# Substitutions in a nanobody against a bacterial phosphoketolase

The target is part of a bacterial xylulose-5-phosphate/fructose-6-phosphate phosphoketolase.

Target sequence: MAREGYKVIDWASNDHGQEPDVVFAAAGTEPNLEALAGISILHKAFPDIKIRFINVVDILKLRSPKVDPRGLSDEEFNKLFTTDKPVIFGFHGYEDMIRDLFFNRANHNVYVHGYRENGDITTPFDMRVLSEMDRFHIAKDAAQAVLGDKAAEFAKEMDDKVAYHTAYIRENGDDIPEVQNWQWENIN

Its site runs from a helix (Asp96, Arg99, Asp100, Phe102, Phe103) through a loop (Asn104 to Asn109) into a strand (Val110, Tyr111), with Lys66 on another loop.

Starting nanobody, the first baseline: QVQLQESGGGLVEAGGSLRLSCLGSGLPDIFYGVGWFRQAPGKEREFVASIRLSDGVTNYADSVKGRFTISRDNAKNTVYLQMSSLKPEDTAVYYCAGMHKRGGAVWGQGTQVTVSS

The predicted pose of the binder on its target:
């Protein structure tokens, strides 16, 4: 893992060695948590979607060898992230760092969700929602990217979840129970 | 809703030149960057060149470096691919694609480039 800077997480992937329909990637503890939760939500709604999940430990090692000789070849990068499938990438940091990784590659079909410091004091999950890197936004992006208009009802459900969360915080000062009590369920 | 339109393809003799255009309304406001890709029959689509719209930084595939030049005119919402020293192996459908700032890629319909020997 440290040598490559990433790991495909088999227990959170259901692509079974085939080309996935969507790739989730996350760098950082909170982006990984939200990616897992978003995968769970997506899979429960659309069990036939093939998902690959990648934990990225060191995003700089994903760079082209033209920039860093220790980086991934185009062949390795394309096998990992495909050449055209949607990639949902969560990252604690400046989103353009991730856009630059893909901009120099074949796959430009990327949805980047970065963390932005907000001057407001709020709950931990609400900080993620305000940056749009929460499980609901990333599940919505994934479903829309894979299914287009067929994801419209699911997308509305995700919007409703975010709206409910926002109201709950204002009334209760705490994250919704669904987030607080969330546990991983096996999808493979 | 956002659309990209390629133009400038055609038939050209080996050693010749063509300039492709990629037009998109609001292009530098909507896209982080624009790339050119190509696909020959029976082959996978491959990256050709890309340009970041904010500052004009470019990248090229090794197969076209030194022969092709990508450029932009943000005021005209247009990205160009100037192709020179064309070879029969450059024959393909050429696509432009925008990396949308809010996620995903927006593709044009493609334009055929045929290089005769």
């Amino acid at each position: 893992m440290a040598r490559e800077g990433y790991k495909v997480i088999d227990w959170a992937s259901n692509d079974h060695g085939q080309e996935p329909d969507v790739v989730f990637a996350a760098a950082g503890t909170e982006p990984n948590l939200e990616a897992l939760a978003g995968i769970s939500i997506l899979h429960k709604a659309f069990p036939d979607i093939k998902i690959r999940f990648i934990n990225v430990v060191d995003i700089l090692k994903l760079r082209s060898p033209k920039v860093d000789p220790r980086g991934l070849s185009d062949e390795e990068f394309n096998k990992l992230f495909t050449t055209d499938k949607p990639v949902i990438f969560g990252f604690h940091g400046y989103e353009d760092m991730i856009r630059d990784l893909f901009f120099n590659r074949a796959n430009h079909n990327v949805y980047v969700h970065g963390y932005r410091e907000n001057g407001d004091i709020t709950t931990p999950f609400d900080m993620r929602v305000l940056s749009e890197m929460d499980r609901f936004h990333i599940a919505k992006d994934a479903a829309q990217a894979v299914l287009g208009d067929k994801a419209a009802e699911f997308a509305k459900e995700m919007d409703d979840k975010v709206a409910y969360h926002t109201a709950y915080i204002r009334e209760n000062g705490d994250d919704i129970p669904e987030v607080q009590n969330w546990q991983w369920e096996n999808i493979n | 809703q956002v659309q990209l339109q390629e133009s400038g393809g055609g038939l050209v003799e080996a050693g010749g030149s063509l300039r492709l255009s990629c037009l998109g309304s609001g292009l530098p406001d909507i896209f982080y960057g624009v790339g050119w890709f190509r696909q020959a029959p029976g082959k996978e689509r491959e990256f050709v060149a890309s340009i970041r719209l904010s500052d004009g930084v470019t990248n090229y595939a090794d197969s076209v470096k030194g022969r092709f030049t990508i450029s932009r005119d943000n005021a005209k919402n247009t990205v160009y691919l100037q192709m020179s020293s064309l070879k029969p192996e450059d024959t393909a459908v050429y696509y432009c694609a925008g990396m949308h700032k809010r996620g995903g890629a927006v593709w044009g319909q493609g334009t055929q480039v045929t290089v005769s020997s």

Numbering is sequential along each chain, not by an antibody scheme, and substitutions are always in the binder. Every structure and binding effect here is computed rather than measured.

## Round 1

Q: Briefly: G104S and binding?

A: Predicted to impair it greatly. In the binder's CDR3, Gly104 hydrogen-bonds backbone to backbone with target Val110, whereas serine bonds to Tyr111. Binder Arg102 gains a salt bridge to target Glu95 but nears the like-charged Arg99 and Arg116. The original backbone pairing may need glycine's flexibility.

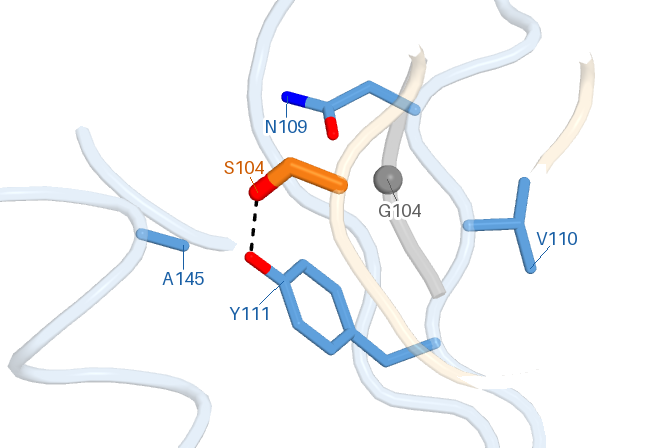
G104S (old side chain gray, new orange) beside target Asn109, Val110 and Tyr111 (blue). Throughout, dashed lines are the polar contacts of just the one model drawn; the discussion ignores those that don't recur across predictions.

## Round 2

Q: Hey, G33Y: good idea or bad idea for binding?

A: Bad idea; predicted binding drops. Gly33, in CDR1, only grazes target Phe103. Tyrosine rests against that ring, but binder Tyr32 loses Phe103 and binder Met99 loses target Phe102. The bulk probably crowds its neighbors.

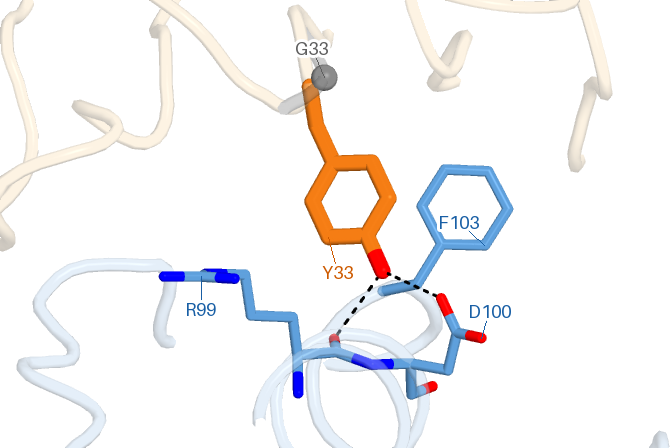
G33Y with target Arg99, Asp100 and Phe103.

## Round 3

Q: Does I51L+K101S+G103S enhance binding to the target?

A: No, it sharply reduces predicted binding. Binder position 51 still just brushes target Phe103. In CDR3, position 101 trades a backbone bond to target Arg99 for one to Val112, Ser103 skims Tyr111, and Gly104 loses Val110. The loop seems to shift, though no single substitution can be blamed.

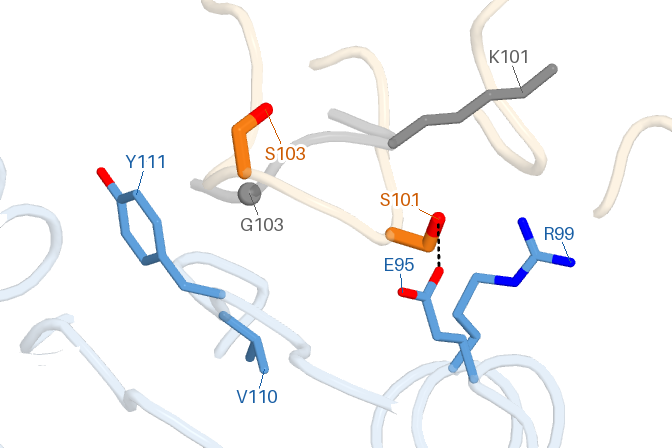
K101S+G103S with target Glu95, Arg99, Val110 and Tyr111.

## Round 4

Q: Would you keep Y32S+N59E+G104L or drop it?

A: Drop it; predicted binding suffers badly, and no reliable pose emerges. The substitutions remove Tyr32's ring from the target helix, put a charge near target Asn104 and replace the glycine paired with Val110. Their effects cannot be separated.

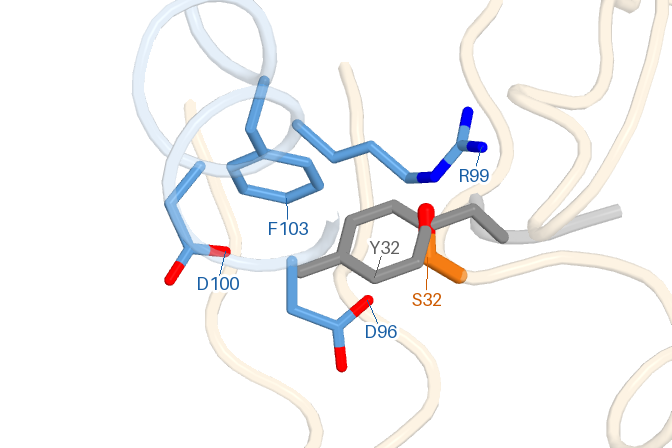
Y32S with target Asp96, Arg99, Asp100 and Phe103.

## Round 5

Q: Would you kindly tell me whether Y32S alone is predicted to improve on the baseline?

A: No, a step backward. Binder Tyr32 lies across target Asp96, Arg99, Asp100 and Phe103, hydrogen-bonding to Asp100. Serine retains only a faint touch on Arg99, apparently too short to cover this helix.

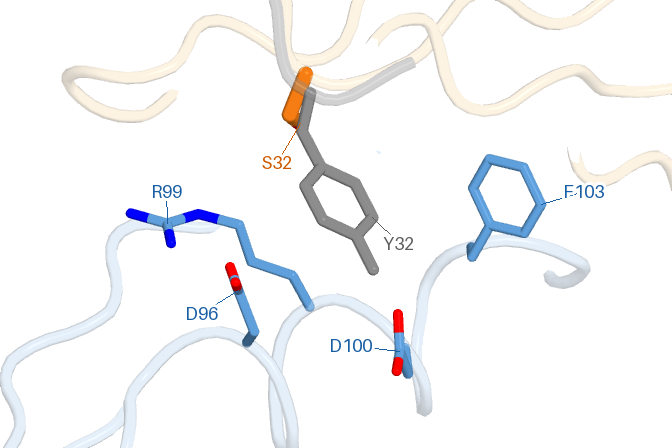
Y32S beside target Asp96, Arg99, Asp100 and Phe103.

## Round 6

Q: Should I prioritize I51M when choosing binders to make?

A: No particular reason; predicted binding is about unchanged. Either hydrophobic side chain at this CDR2 position scarcely meets target Phe103. The baseline keeps isoleucine.

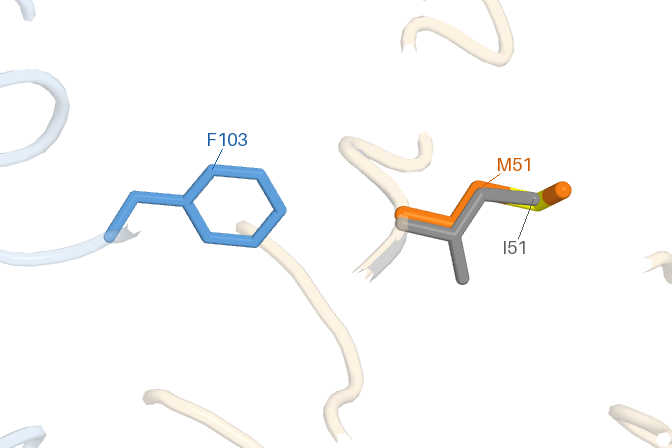
I51M with target Phe103.

## Round 7

Q: Briefly: G33N and binding?

A: Predicted to improve it, so this becomes the baseline. Unlike glycine, asparagine sits firmly against target Phe103 and hydrogen-bonds to His108. Its compact amide seems to suit the space better than tyrosine's ring. The gain comes despite binder Ser50 losing its bond to Phe103's backbone and binder Met99 losing target Val110.

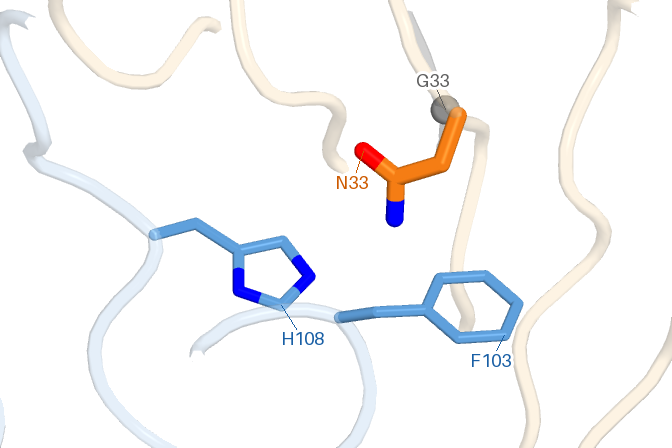
G33N with target Phe103 and His108.

## Round 8

Q: Hey, G103A: good idea or bad idea?

A: Bad idea; predicted binding falls. Like glycine, binder Ala103 hardly touches target Val110 and Tyr111. However, binder Gly104 loses its Val110 bond and Met99 leaves target Phe103. Even a methyl group seems to reshape CDR3, and a new backbone bond from binder Ala105 to target Asn109 does not compensate.

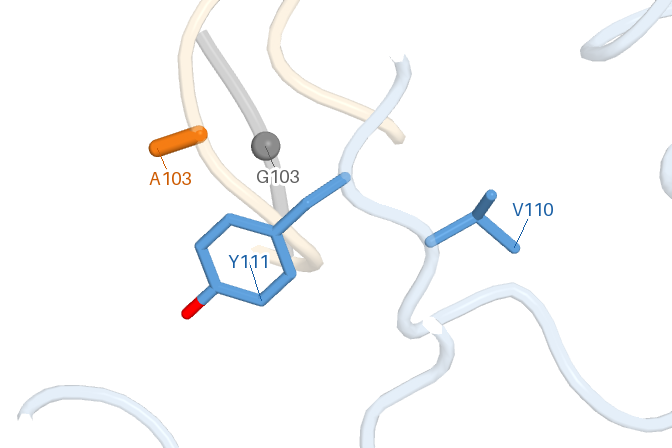
G103A with target Val110 and Tyr111.

## Round 9

Q: Does G103L enhance binding?

A: No, predicted binding falls steeply, and the nanobody cannot be placed with confidence. Leucine may worsen the difficulty seen with alanine beside the target strand, though there are no dependable contacts to confirm this.

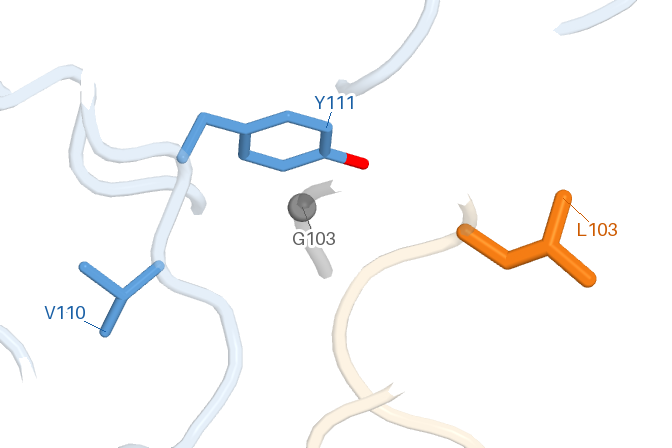
G103L overlaid on the baseline pose, with target Val110 and Tyr111.

## Round 10

Q: Would you keep G98P or drop it?

A: Drop it; predicted binding suffers greatly, with no trustworthy pose. Binder Gly98 lightly touches target His108 at the base of CDR3. Proline restricts the backbone and removes a hydrogen-bond donor, which could distort the loop.

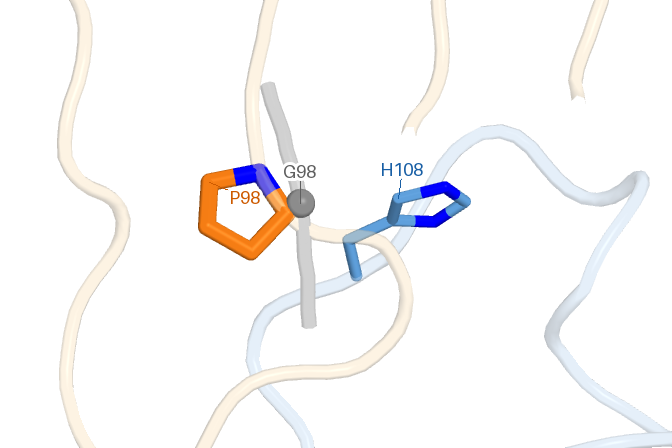
G98P overlaid on the baseline pose, with target His108.

## Round 11

Q: Would you kindly say whether S50M+M99L+R102V is predicted to improve on the baseline?

A: No, a large step backward, and the pose is uncertain. In the baseline, binder Ser50 adjoins target Phe103, Met99 nestles among Arg99, Phe102, Phe103 and His108, and binder Arg102 grazes Tyr111. Added bulk or branching around Phe103 might fit poorly, but the cause is unresolved.

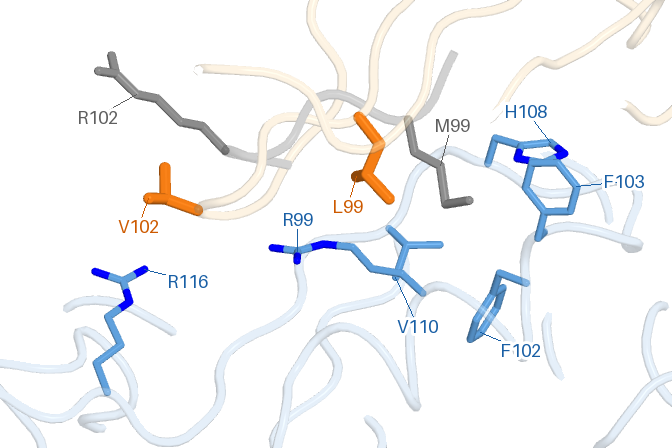
M99L+R102V with target Arg99, Phe102, Phe103, His108, Val110 and Arg116.

## Round 12

Q: Should I prioritize Y32F+G98S+G104R?

A: No, deprioritize it; predicted binding falls sharply. Binder Phe32 preserves the helix packing but lacks the hydroxyl to bond with target Asp100. Ser98 makes no lasting contact, and Arg104 leans on target Tyr111 instead of pairing with Val110. Either lost bond could contribute.

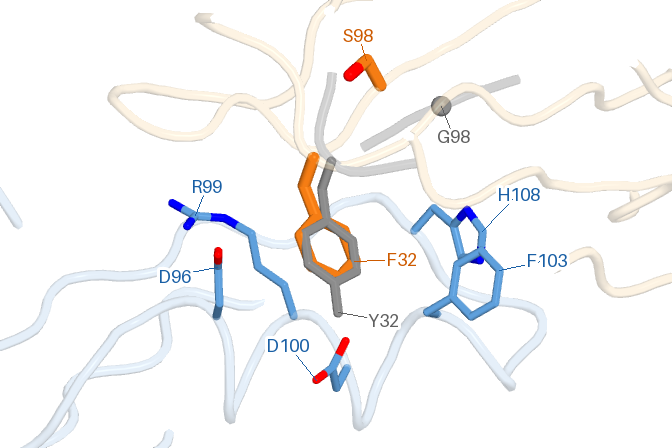
Y32F+G98S with target Asp96, Arg99, Asp100, Phe103 and His108.

## Round 13

Q: Briefly: Y32S+N33S+G103R and binding?

A: Predicted to impair it severely. Binder Ser32 gives up most helix contacts, Ser33 keeps target Phe103 but loses the His108 bond, and Arg103 settles against Tyr111. Binder Arg102 gains salt bridges to target Glu95 and Glu132, evidently too little to offset the combined changes.

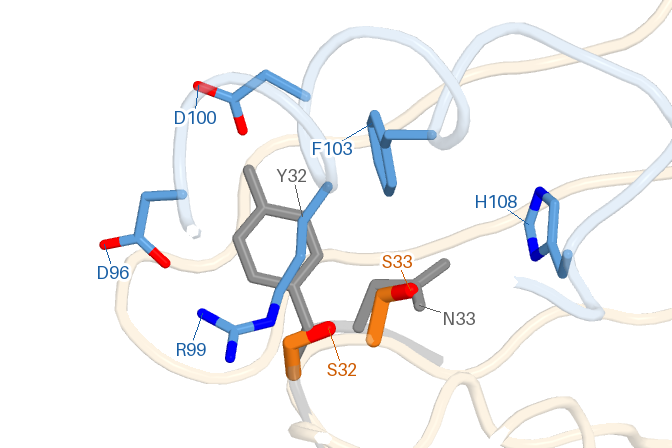
Y32S+N33S with target Asp96, Arg99, Asp100, Phe103 and His108.

## Round 14

Q: Hey, I51Y+V57I+N59W: good idea or bad idea?

A: Good idea; predicted affinity rises, and all three CDR2 substitutions enter the baseline. Tyr51 has no stable target contact, and Ile57, like valine, only brushes target Phe103. Where Asn59 met target Asn104, tryptophan's broad ring also covers Ser64, Lys66 and Val67.

Binder Asp62 gains a salt bridge to Lys66 as Tyr60 loses its backbone bond there, and Ser50 regains its bond to Phe103. The wider coverage is a plausible explanation, but no substitution is tested separately.

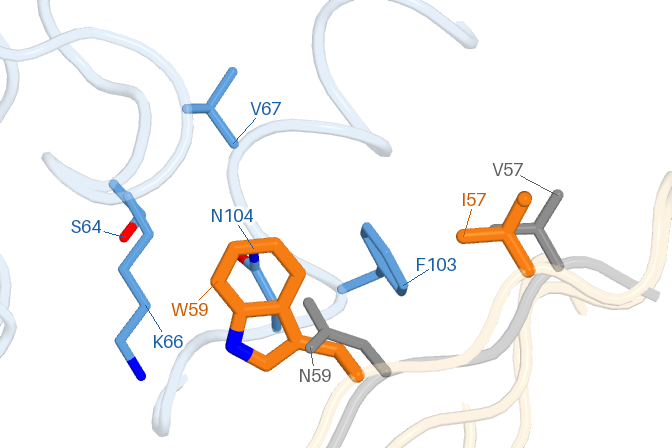
V57I+N59W with target Ser64, Lys66, Val67, Phe103 and Asn104.

## Round 15

Q: Does N33R enhance binding?

A: No, it greatly reduces predicted binding and leaves no dependable pose. Long, charged arginine probably cannot fit where asparagine meets target Phe103 and His108, consistent with tyrosine's result.

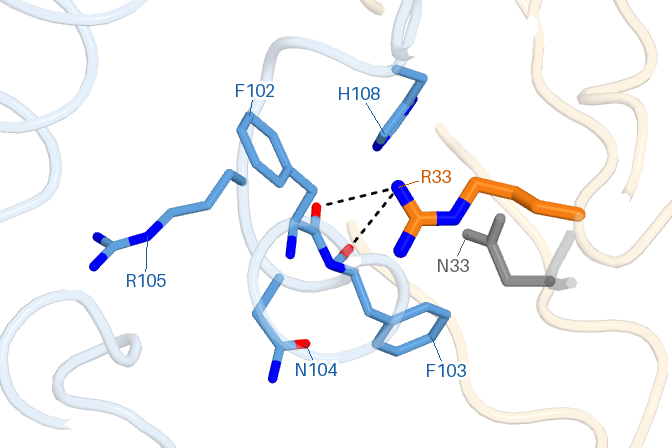
N33R with target Phe102, Phe103, Asn104, Arg105 and His108.

## Round 16

Q: Would you keep I57P+G103T+G104D or drop it?

A: Drop it; predicted binding suffers heavily, with no credible placement. Proline constrains CDR2 near target Phe103, while both glycines beside the target strand acquire side chains. This fits earlier glycine results without isolating a cause.

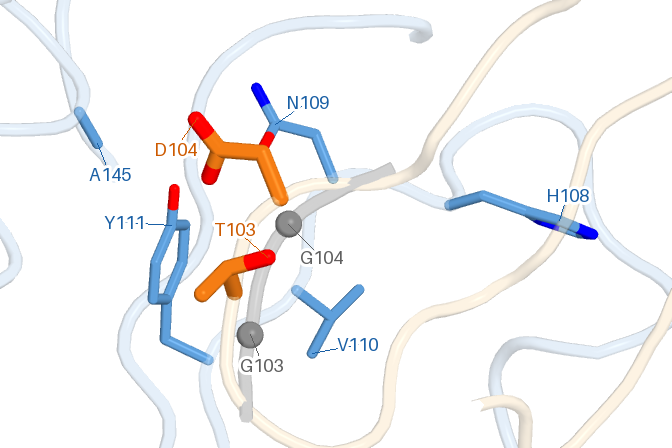
G103T+G104D overlaid on the baseline pose, with target His108, Asn109, Val110 and Tyr111.

## Round 17

Q: Would you kindly tell me whether D55N+W59N+G103R is predicted to improve on the baseline?

A: No, a big step backward, without a convincing pose. Binder Asp55 has no steady contact to lose, but W59N removes the ring covering the target's Lys66 loop, and G103R replaces a sensitive glycine. Their shares of the loss are unknown.

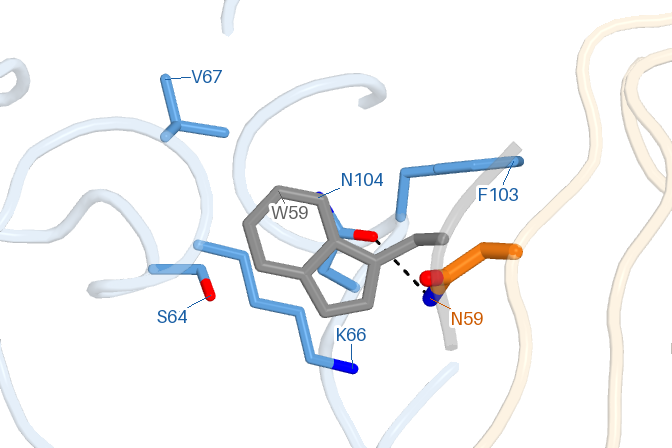
W59N with target Ser64, Lys66, Val67, Phe103 and Asn104.

## What the target wants

The best design carries G33N+I51Y+V57I+N59W. It is predicted to bind far better than the start, with a confidently modelled interface.

Final sequence: QVQLQESGGGLVEAGGSLRLSCLGSGLPDIFYNVGWFRQAPGKEREFVASYRLSDGITWYADSVKGRFTISRDNAKNTVYLQMSSLKPEDTAVYYCAGMHKRGGAVWGQGTQVTVSS

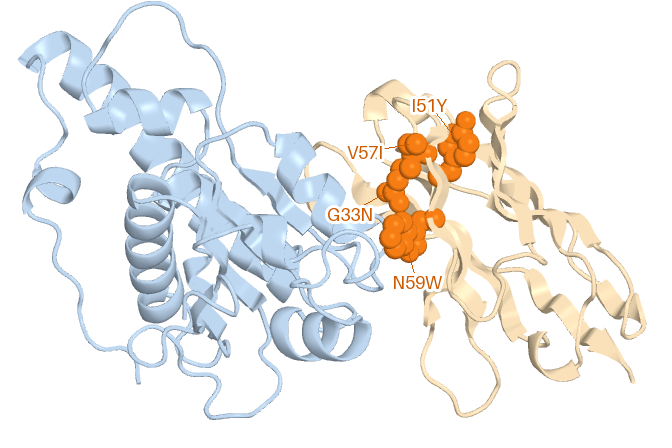
The final complex, with the target pale blue, the binder pale orange and side chains differing from the start as orange spheres.

The predictions favor surrounding target Phe103 with binder Tyr32, Asn33, Ser50, Arg52 and Met99. Position 32 suits a large ring, with tyrosine also bonding to target Asp100, which forms a salt bridge with binder Arg52. Position 33 suits a compact polar side chain that reaches target His108.

Near the target's Lys66 loop, the favored design offers a broad aromatic at 59 and an acid at 62, though their separate contributions are untested. Binder position 51 has little contact and tolerates methionine.

Along the target strand, the predictions favor glycine at binder positions 103 and 104, preserving the backbone bond to Val110. They argue against shrinking binder Tyr32 to serine, tyrosine or arginine at 33, proline at 98, and trading that backbone pairing for contacts with target Tyr111.